User: The target is a Caenorhabditis SXP/RAL-2 family protein with an Ani s 5-like cation-binding domain.

Target sequence: MINILLVDNFLISFKRMPEKKEELLAAGLSSEAADGIIRIGEEAEEKAARIGQPKNVLDAIGRIGTLLKDLDTFIKTQSKQDQEAFKKVMEKKKAEMEAAAKK

Starting antibody Fv, with heavy (HC) and light (LC) chains each numbered sequentially: VH: QVQLQQSGPRLVRPSQTLSLTCAISGDSVTKDFSAWNWIRQSPSRGLEWLGYTLYMGRWVNDYAVSVKSRITVNPDTSRNQFTLQLNSVTPEDTALYYCARVDHLEEKTYWGQGTLVTVSS VL: QSALTQPASVSGSPGQSITISCTGTSSDIVSLDSVSWYQQHPDKAPKVLLYYVNKRASGVSSRFSGSKSGNTASLTISGLQAEDQADYHCSSPSSREATVFGGGTKLTVL

Predicted starting complex, target first:
Amino acid sequence: MINILLVDNFLISFKRMPEKKEELLAAGLSSEAADGIIRIGEEAEEKAARIGQPKNVLDAIGRIGTLLKDLDTFIKTQSKQDQEAFKKVMEKKKAEMEAAAKK
Amino acid sequence: QVQLQQSGPRLVRPSQTLSLTCAISGDSVTKDFSAWNWIRQSPSRGLEWLGYTLYMGRWVNDYAVSVKSRITVNPDTSRNQFTLQLNSVTPEDTALYYCARVDHLEEKTYWGQGTLVTVSS
Amino acid sequence: QSALTQPASVSGSPGQSITISCTGTSSDIVSLDSVSWYQQHPDKAPKVLLYYVNKRASGVSSRFSGSKSGNTASLTISGLQAEDQADYHCSSPSSREATVFGGGTKLTVL
């Protein structure tokens, strides 16, 4: 099957991650950290809308990598508590994606 | 610190199979979303991407159109390495071969030292 | 005949700014929004300078900047220094292959 579809599903998950500030707060993130995460996700979504679909799997992975780097750079400016909460959010998201990929 | 160490023959006869190995230290070949690439360079064609193997819950491969019928890139998780096999080589396959990890997660690319492979009788 | 075209050579004097172009031959095949730039000194592997047009890789001087207009991406090196003398390659994702490289540009510092 086309590998691009798996990466597209991963990108869709990240676009929807900051969808609900309430979920980020419940995970233990501060309001400031949650707002920053949401803003970065919205900026990535806006850019994707301008430049269109990835050309191939490696292009899609590069977009994921850029988003993750922007999030990492931001979260390192936040409290250690925010950093730990964010790590758990990302671990949970990764596990959900791995489970979905097996089905 | 991630390092890529190449090994393999420097001379291959036409029609034979070129096999190169890239050993990885400082990270795992199963690192999520890291593409493990083979790239070659020659004066006439410059840099040419050949193919990759990538782990993202399962192994994913892609290959350049020009070599797709002759190339295989395989991971080896037990030895933490990946290999290039290029079948039915001709003198036009003479090039400096690199293995590389090219992704944006680390803000760096990692390249092997290069292996100059000559294909001639 | 790469899908990405670079000038074969460019030269400049120390302290000057120079620009290296990378032009897609078909905009529906290559994505210049995801262009990367590599520096390659003699007898060494390439190293990434920029990715996604204008994002600098770790440890890369702010003298290196990137831009894109239409179907052409540009690498600009300001305050040219002797160690900038190298080959420069652009690369981009393609609808036909994961990555294509430009033909490369030899930069000479006079």

Advisor: Every structure and outcome here is a computed prediction, with no lab measurement behind it.

User: The first trial changes LC D to F at position 33 and LC S to Y at position 95. Does binding go down?

Advisor: Yes, predicted binding falls sharply. In the starting design, our reference, LC D33 in CDR-L1 rests against target I51, and LC S95 in CDR-L3 grazes target K55. The variant cannot be placed reliably, so its contacts are unknown.

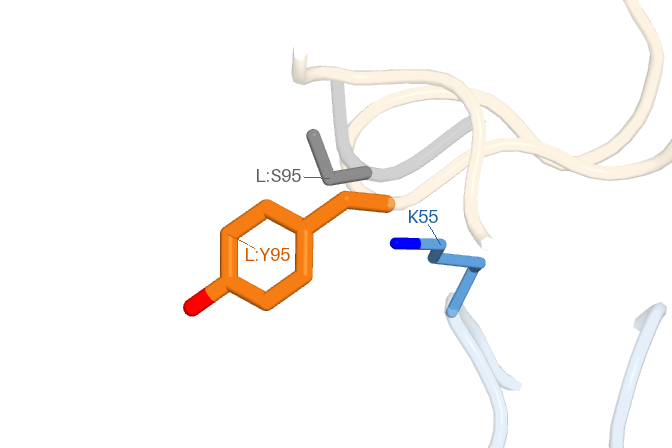
LC S to Y at position 95 is overlaid on the reference pose near target K55, with the old side chain gray, the new orange and the target blue. The close-ups each come from a single predicted structure, whose polar contacts are dashed; the text counts only contacts that most of the models share.

User: Rank LC K to N at position 55, plus LC A to K at position 98, against the reference.

Advisor: The reference is predicted to bind far more strongly. Its LC K55 in CDR-L2 touches target T66 and salt-bridges target D70, while LC A98 meets target N56 and L58. The variant has no dependable pose, perhaps from losing the bridge or crowding CDR-L3.

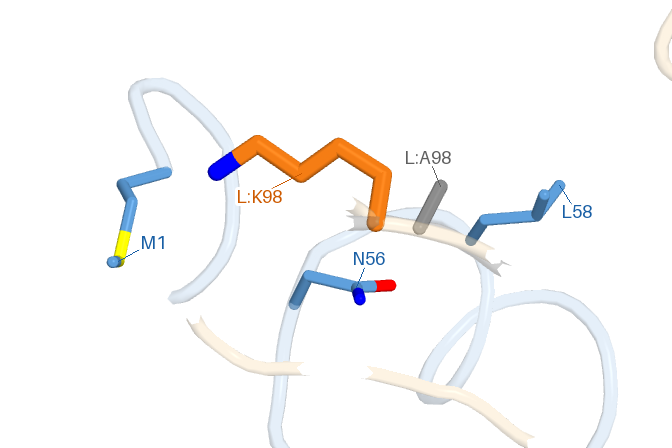
LC A to K at position 98 appears with target M1, N56 and L58.

User: Do HC L to V at position 105 and LC K to R at position 55 push affinity up or down?

Advisor: Up, in the prediction, and both mutations enter the reference. LC R55 keeps the contacts with target T66 and D70. HC V105 in CDR-H3 loses leucine's packing against target G65 and L68, and HC D32 loses its salt bridge to target K94. These contacts don't explain the gain.

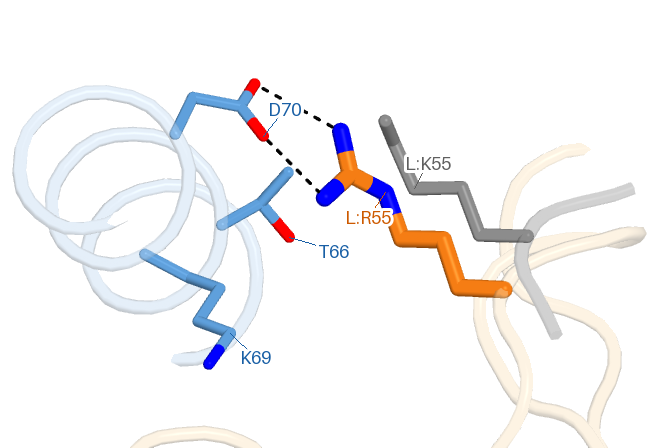
LC K to R at position 55 appears with target T66, K69 and D70.

User: Is the effect of HC V to Y at position 60, with LC I to D at position 29, positive, negative or null?

Advisor: Strongly positive for predicted affinity, making this the reference. HC position 60 in CDR-H2 switches from target N3 to V57, a plausible hydrophobic partner for the ring. LC position 29 still only brushes target K55. HC D32 regains its bridge, and HC F33 adds target I64 and G65. Neither mutation can be credited alone.

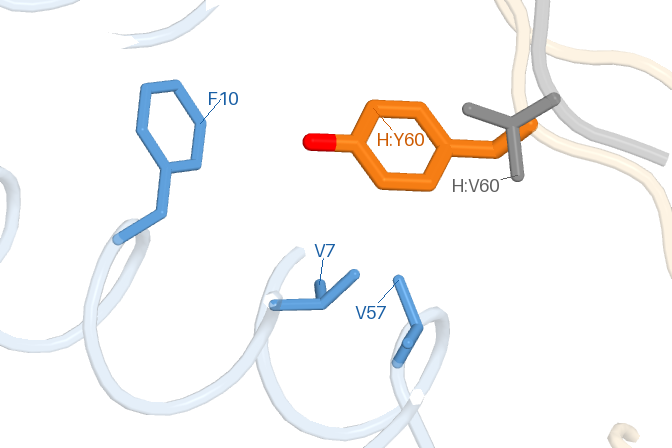
HC V to Y at position 60 appears in the new pose with target V7, F10 and V57.

User: Claim: LC S to P at position 31, with LC Y to E at position 52, leaves binding about equal. True or false?

Advisor: False; modelled binding is weaker. LC P31 still touches target K55. LC E52 trades tyrosine's packing and hydrogen bond at target G62 for a salt bridge to K47 and contacts with T66. Glycine leaves a flat patch on a helix, which may suit a ring better.

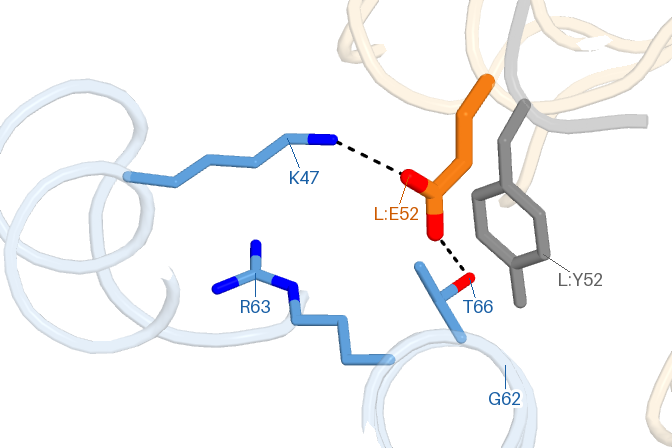
LC Y to E at position 52 appears with target K47, G62, R63 and T66.

User: After HC F to V at position 33 and LC R to S at position 55, does binding drop?

Advisor: Yes, steeply in the prediction, leaving no reliable pose. HC F33 in CDR-H1 covers target I61, I64, G65 and L68 in the reference. Valine probably cannot span that helix face, and serine cannot replace the salt bridge to target D70.

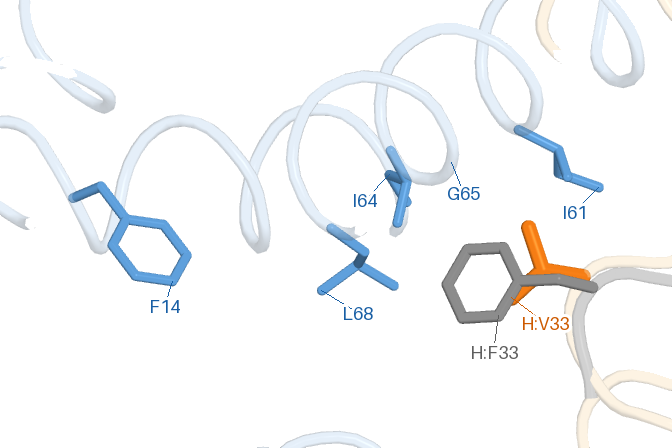
HC F to V at position 33 appears with target F14, I61, I64, G65 and L68.

User: Which binds more strongly, the reference or LC D to N at position 33 with LC R to D at position 55?

Advisor: The reference, as modelled. LC N33 stays against target I51 and adds a hydrogen bond to its backbone. LC D55 pairs with target K47 instead of D70, the pose shifts, and HC Y60 leaves target V57. Repulsion from target D70 may contribute.

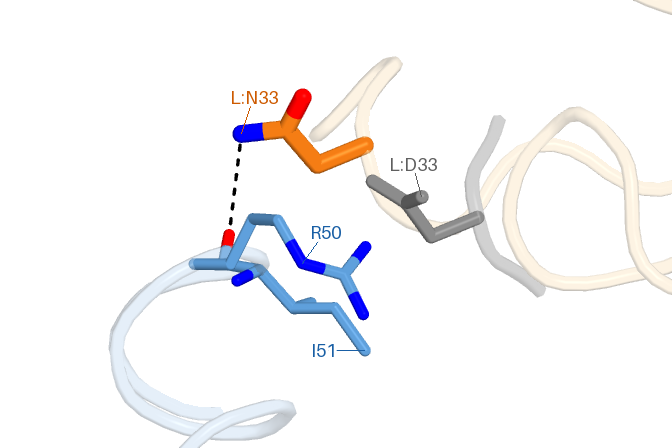
LC D to N at position 33 appears with target R50 and I51.

User: Which way does affinity move with LC S to K at position 31 and LC D to F at position 33?

Advisor: Far down, by prediction. LC K31 leaves target K55 and only skims I51 and G52, while LC F33 moves from target I51 to K55. Backbone hydrogen bonds to target K55 and N56 disappear, suggesting that CDR-L1 accommodates this bulk poorly.

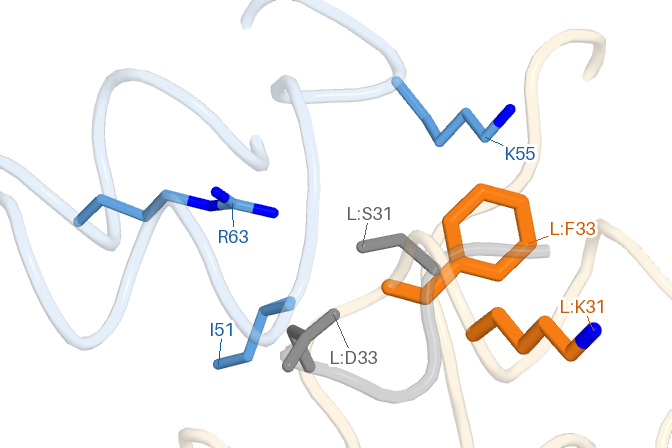
LC S to K at position 31 and D to F at position 33 appear in the new pose with target I51, K55 and R63.

User: Take LC D to E at position 33 and LC S to K at position 95. Positive, negative or null?

Advisor: Essentially null for computed affinity, so the reference stays. LC E33 preserves both the charge and the contact with target I51. LC position 95 hardly reaches target K55 either way, which may explain the tolerance.

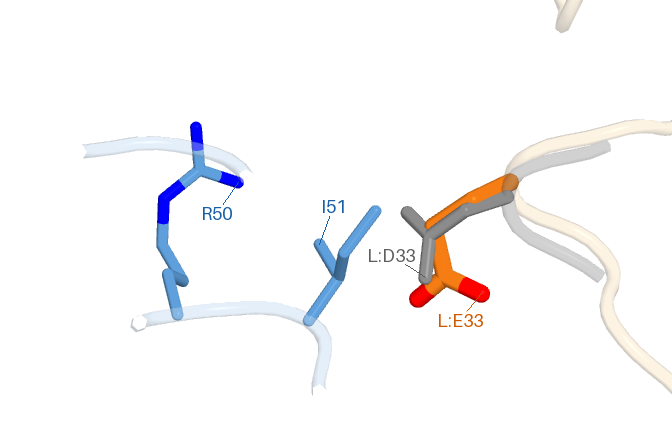
LC D to E at position 33 appears with target R50 and I51.

User: True or false: HC Y to W at position 52, with HC E to W at position 106, matches the reference?

Advisor: False; predicted binding is worse. HC W52 keeps target L58 and adds V57. HC position 106, previously grazing target K69, now lies against L58 and G62. However, HC F33 loses target G65 and L68, and HC A35 loses target L58, so the larger rings may displace existing packing.

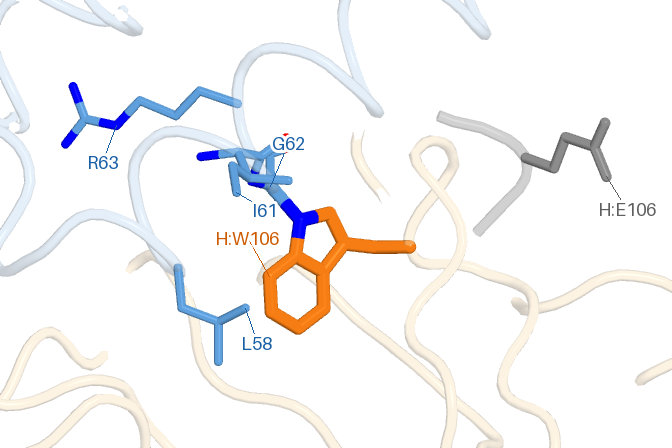
HC E to W at position 106 appears in the new pose with target L58, I61, G62 and R63.

User: Does binding fall with HC L to Y at position 54 and LC S to W at position 27?

Advisor: Yes, it is predicted to fall. HC Y54 retains target I61, but HC F33 loses it, possibly through crowding. LC W27 loses serine's backbone hydrogen bond to target K55, although LC D29 gains a salt bridge there.

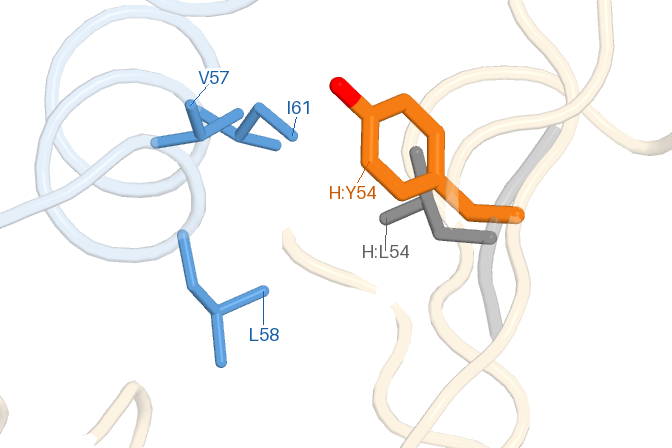
HC L to Y at position 54 appears with target V57, L58 and I61.

User: Rank HC L to Q at position 54, plus LC S to G at position 94, against the reference.

Advisor: The reference has stronger predicted binding. HC Q54 still meets target I61, and LC G94 keeps the backbone bond to target N56, but CDR-H3 loses contacts with target L68 and K69. Glutamine's polarity or glycine's flexibility could be responsible.

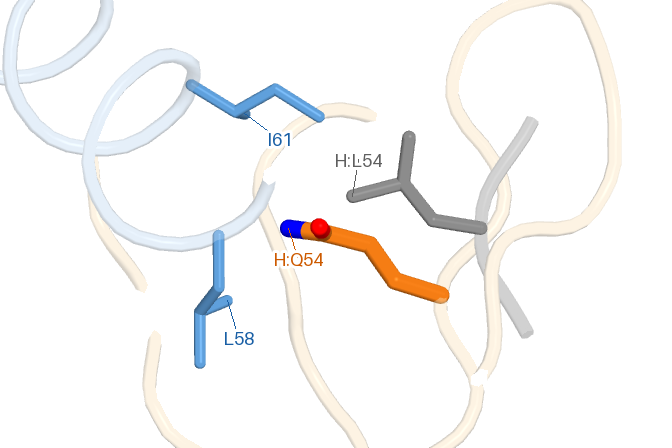
HC L to Q at position 54 appears with target L58 and I61.

User: Do HC V to E at position 105 and LC T to Y at position 99 raise or lower affinity?

Advisor: They lower predicted affinity. In the current reference, HC V105 touches target G65, L68 and K69; glutamate keeps only L68, probably a poor partner for a charge. LC Y99 contacts target L58 more fully than threonine, but neighboring LC A98 loses its bond to target N56.

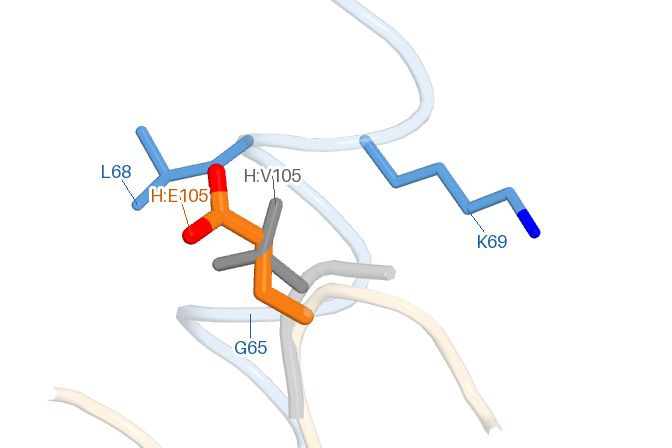
HC V to E at position 105 appears with target G65, L68 and K69.

User: What is the effect of HC Y to E at position 52 with LC A to D at position 98?

Advisor: Strongly negative for modelled affinity. HC E52 still touches target L58, while LC D98 loses both target N56 and L58. Carboxylates are costly to bury and likely ill suited around this leucine.

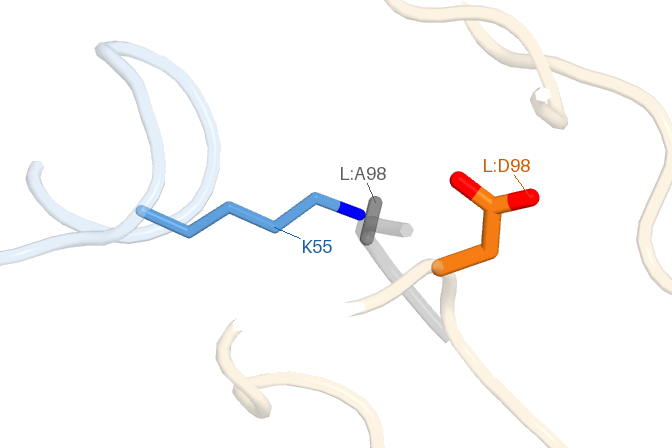
LC A to D at position 98 appears in the new pose with target K55.

User: Claim: HC D to E at position 32, with HC Y to I at position 60, binds like the reference. True?

Advisor: False; expected binding is weaker. HC E32 keeps the bridge to target K94 and stays near the like-charged E98. HC I60 retains target V57 and adds N3, while LC S27 loses its bond to target K55. These small changes don't clearly explain the decline.

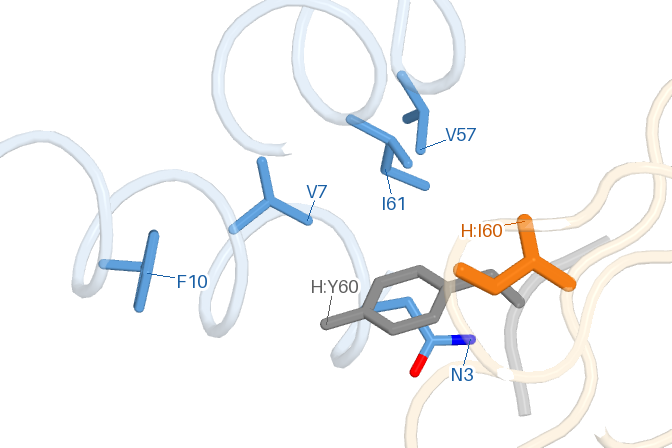
HC Y to I at position 60 appears with target N3, V7, F10, V57 and I61.

User: After LC S to G at position 94 and LC S to D at position 95, does binding decrease?

Advisor: Yes, computed binding decreases. LC G94 keeps its bond to target N56, and LC D95 turns a glancing contact with target K55 into a salt bridge. Yet HC contacts with target V57, L58 and G65 are lost, which may outweigh it.

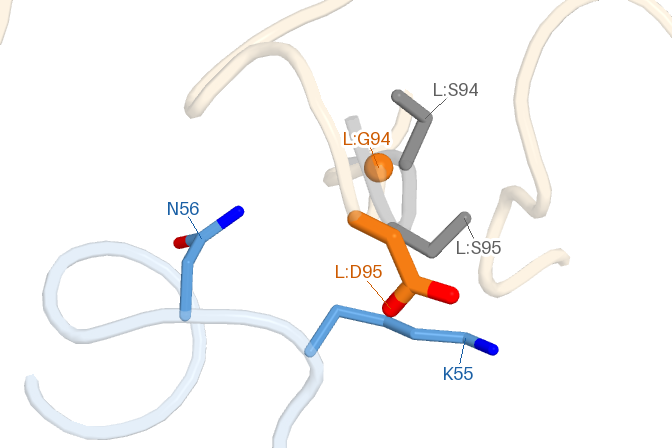
LC S to G at position 94 and S to D at position 95 appear with target K55 and N56.

User: Which design ranks best overall, and what does this target want?

Advisor: The fourth trial's design, predicted to bind far better than the start, with a moderately confident interface. It carries HC Y60, HC V105, LC D29 and LC R55.

Final sequence: VH: QVQLQQSGPRLVRPSQTLSLTCAISGDSVTKDFSAWNWIRQSPSRGLEWLGYTLYMGRWYNDYAVSVKSRITVNPDTSRNQFTLQLNSVTPEDTALYYCARVDHVEEKTYWGQGTLVTVSS VL: QSALTQPASVSGSPGQSITISCTGTSSDDVSLDSVSWYQQHPDKAPKVLLYYVNRRASGVSSRFSGSKSGNTASLTISGLQAEDQADYHCSSPSSREATVFGGGTKLTVL

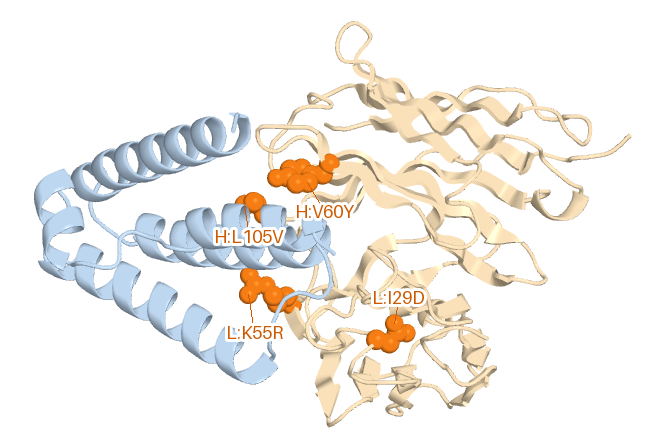
The final complex shows the target in pale blue, the binder in pale orange and the mutated side chains as orange spheres.

Because the mutations come in pairs, individual preferences are inferences. The predictions favor hydrophobic coverage of the target helix from V57 to L68: aromatics at HC 33, 52 and 60 and LC 52, and aliphatic side chains at HC 54 and 105. They also favor a positive LC 55 facing target D70, an acidic LC 33, and small residues at LC 27 and 98 that preserve backbone bonds to the target's K55–N56 loop. They disfavor extra bulk in CDR-L1, charges beside target L58 or L68, and new salt bridges gained at the expense of helix packing.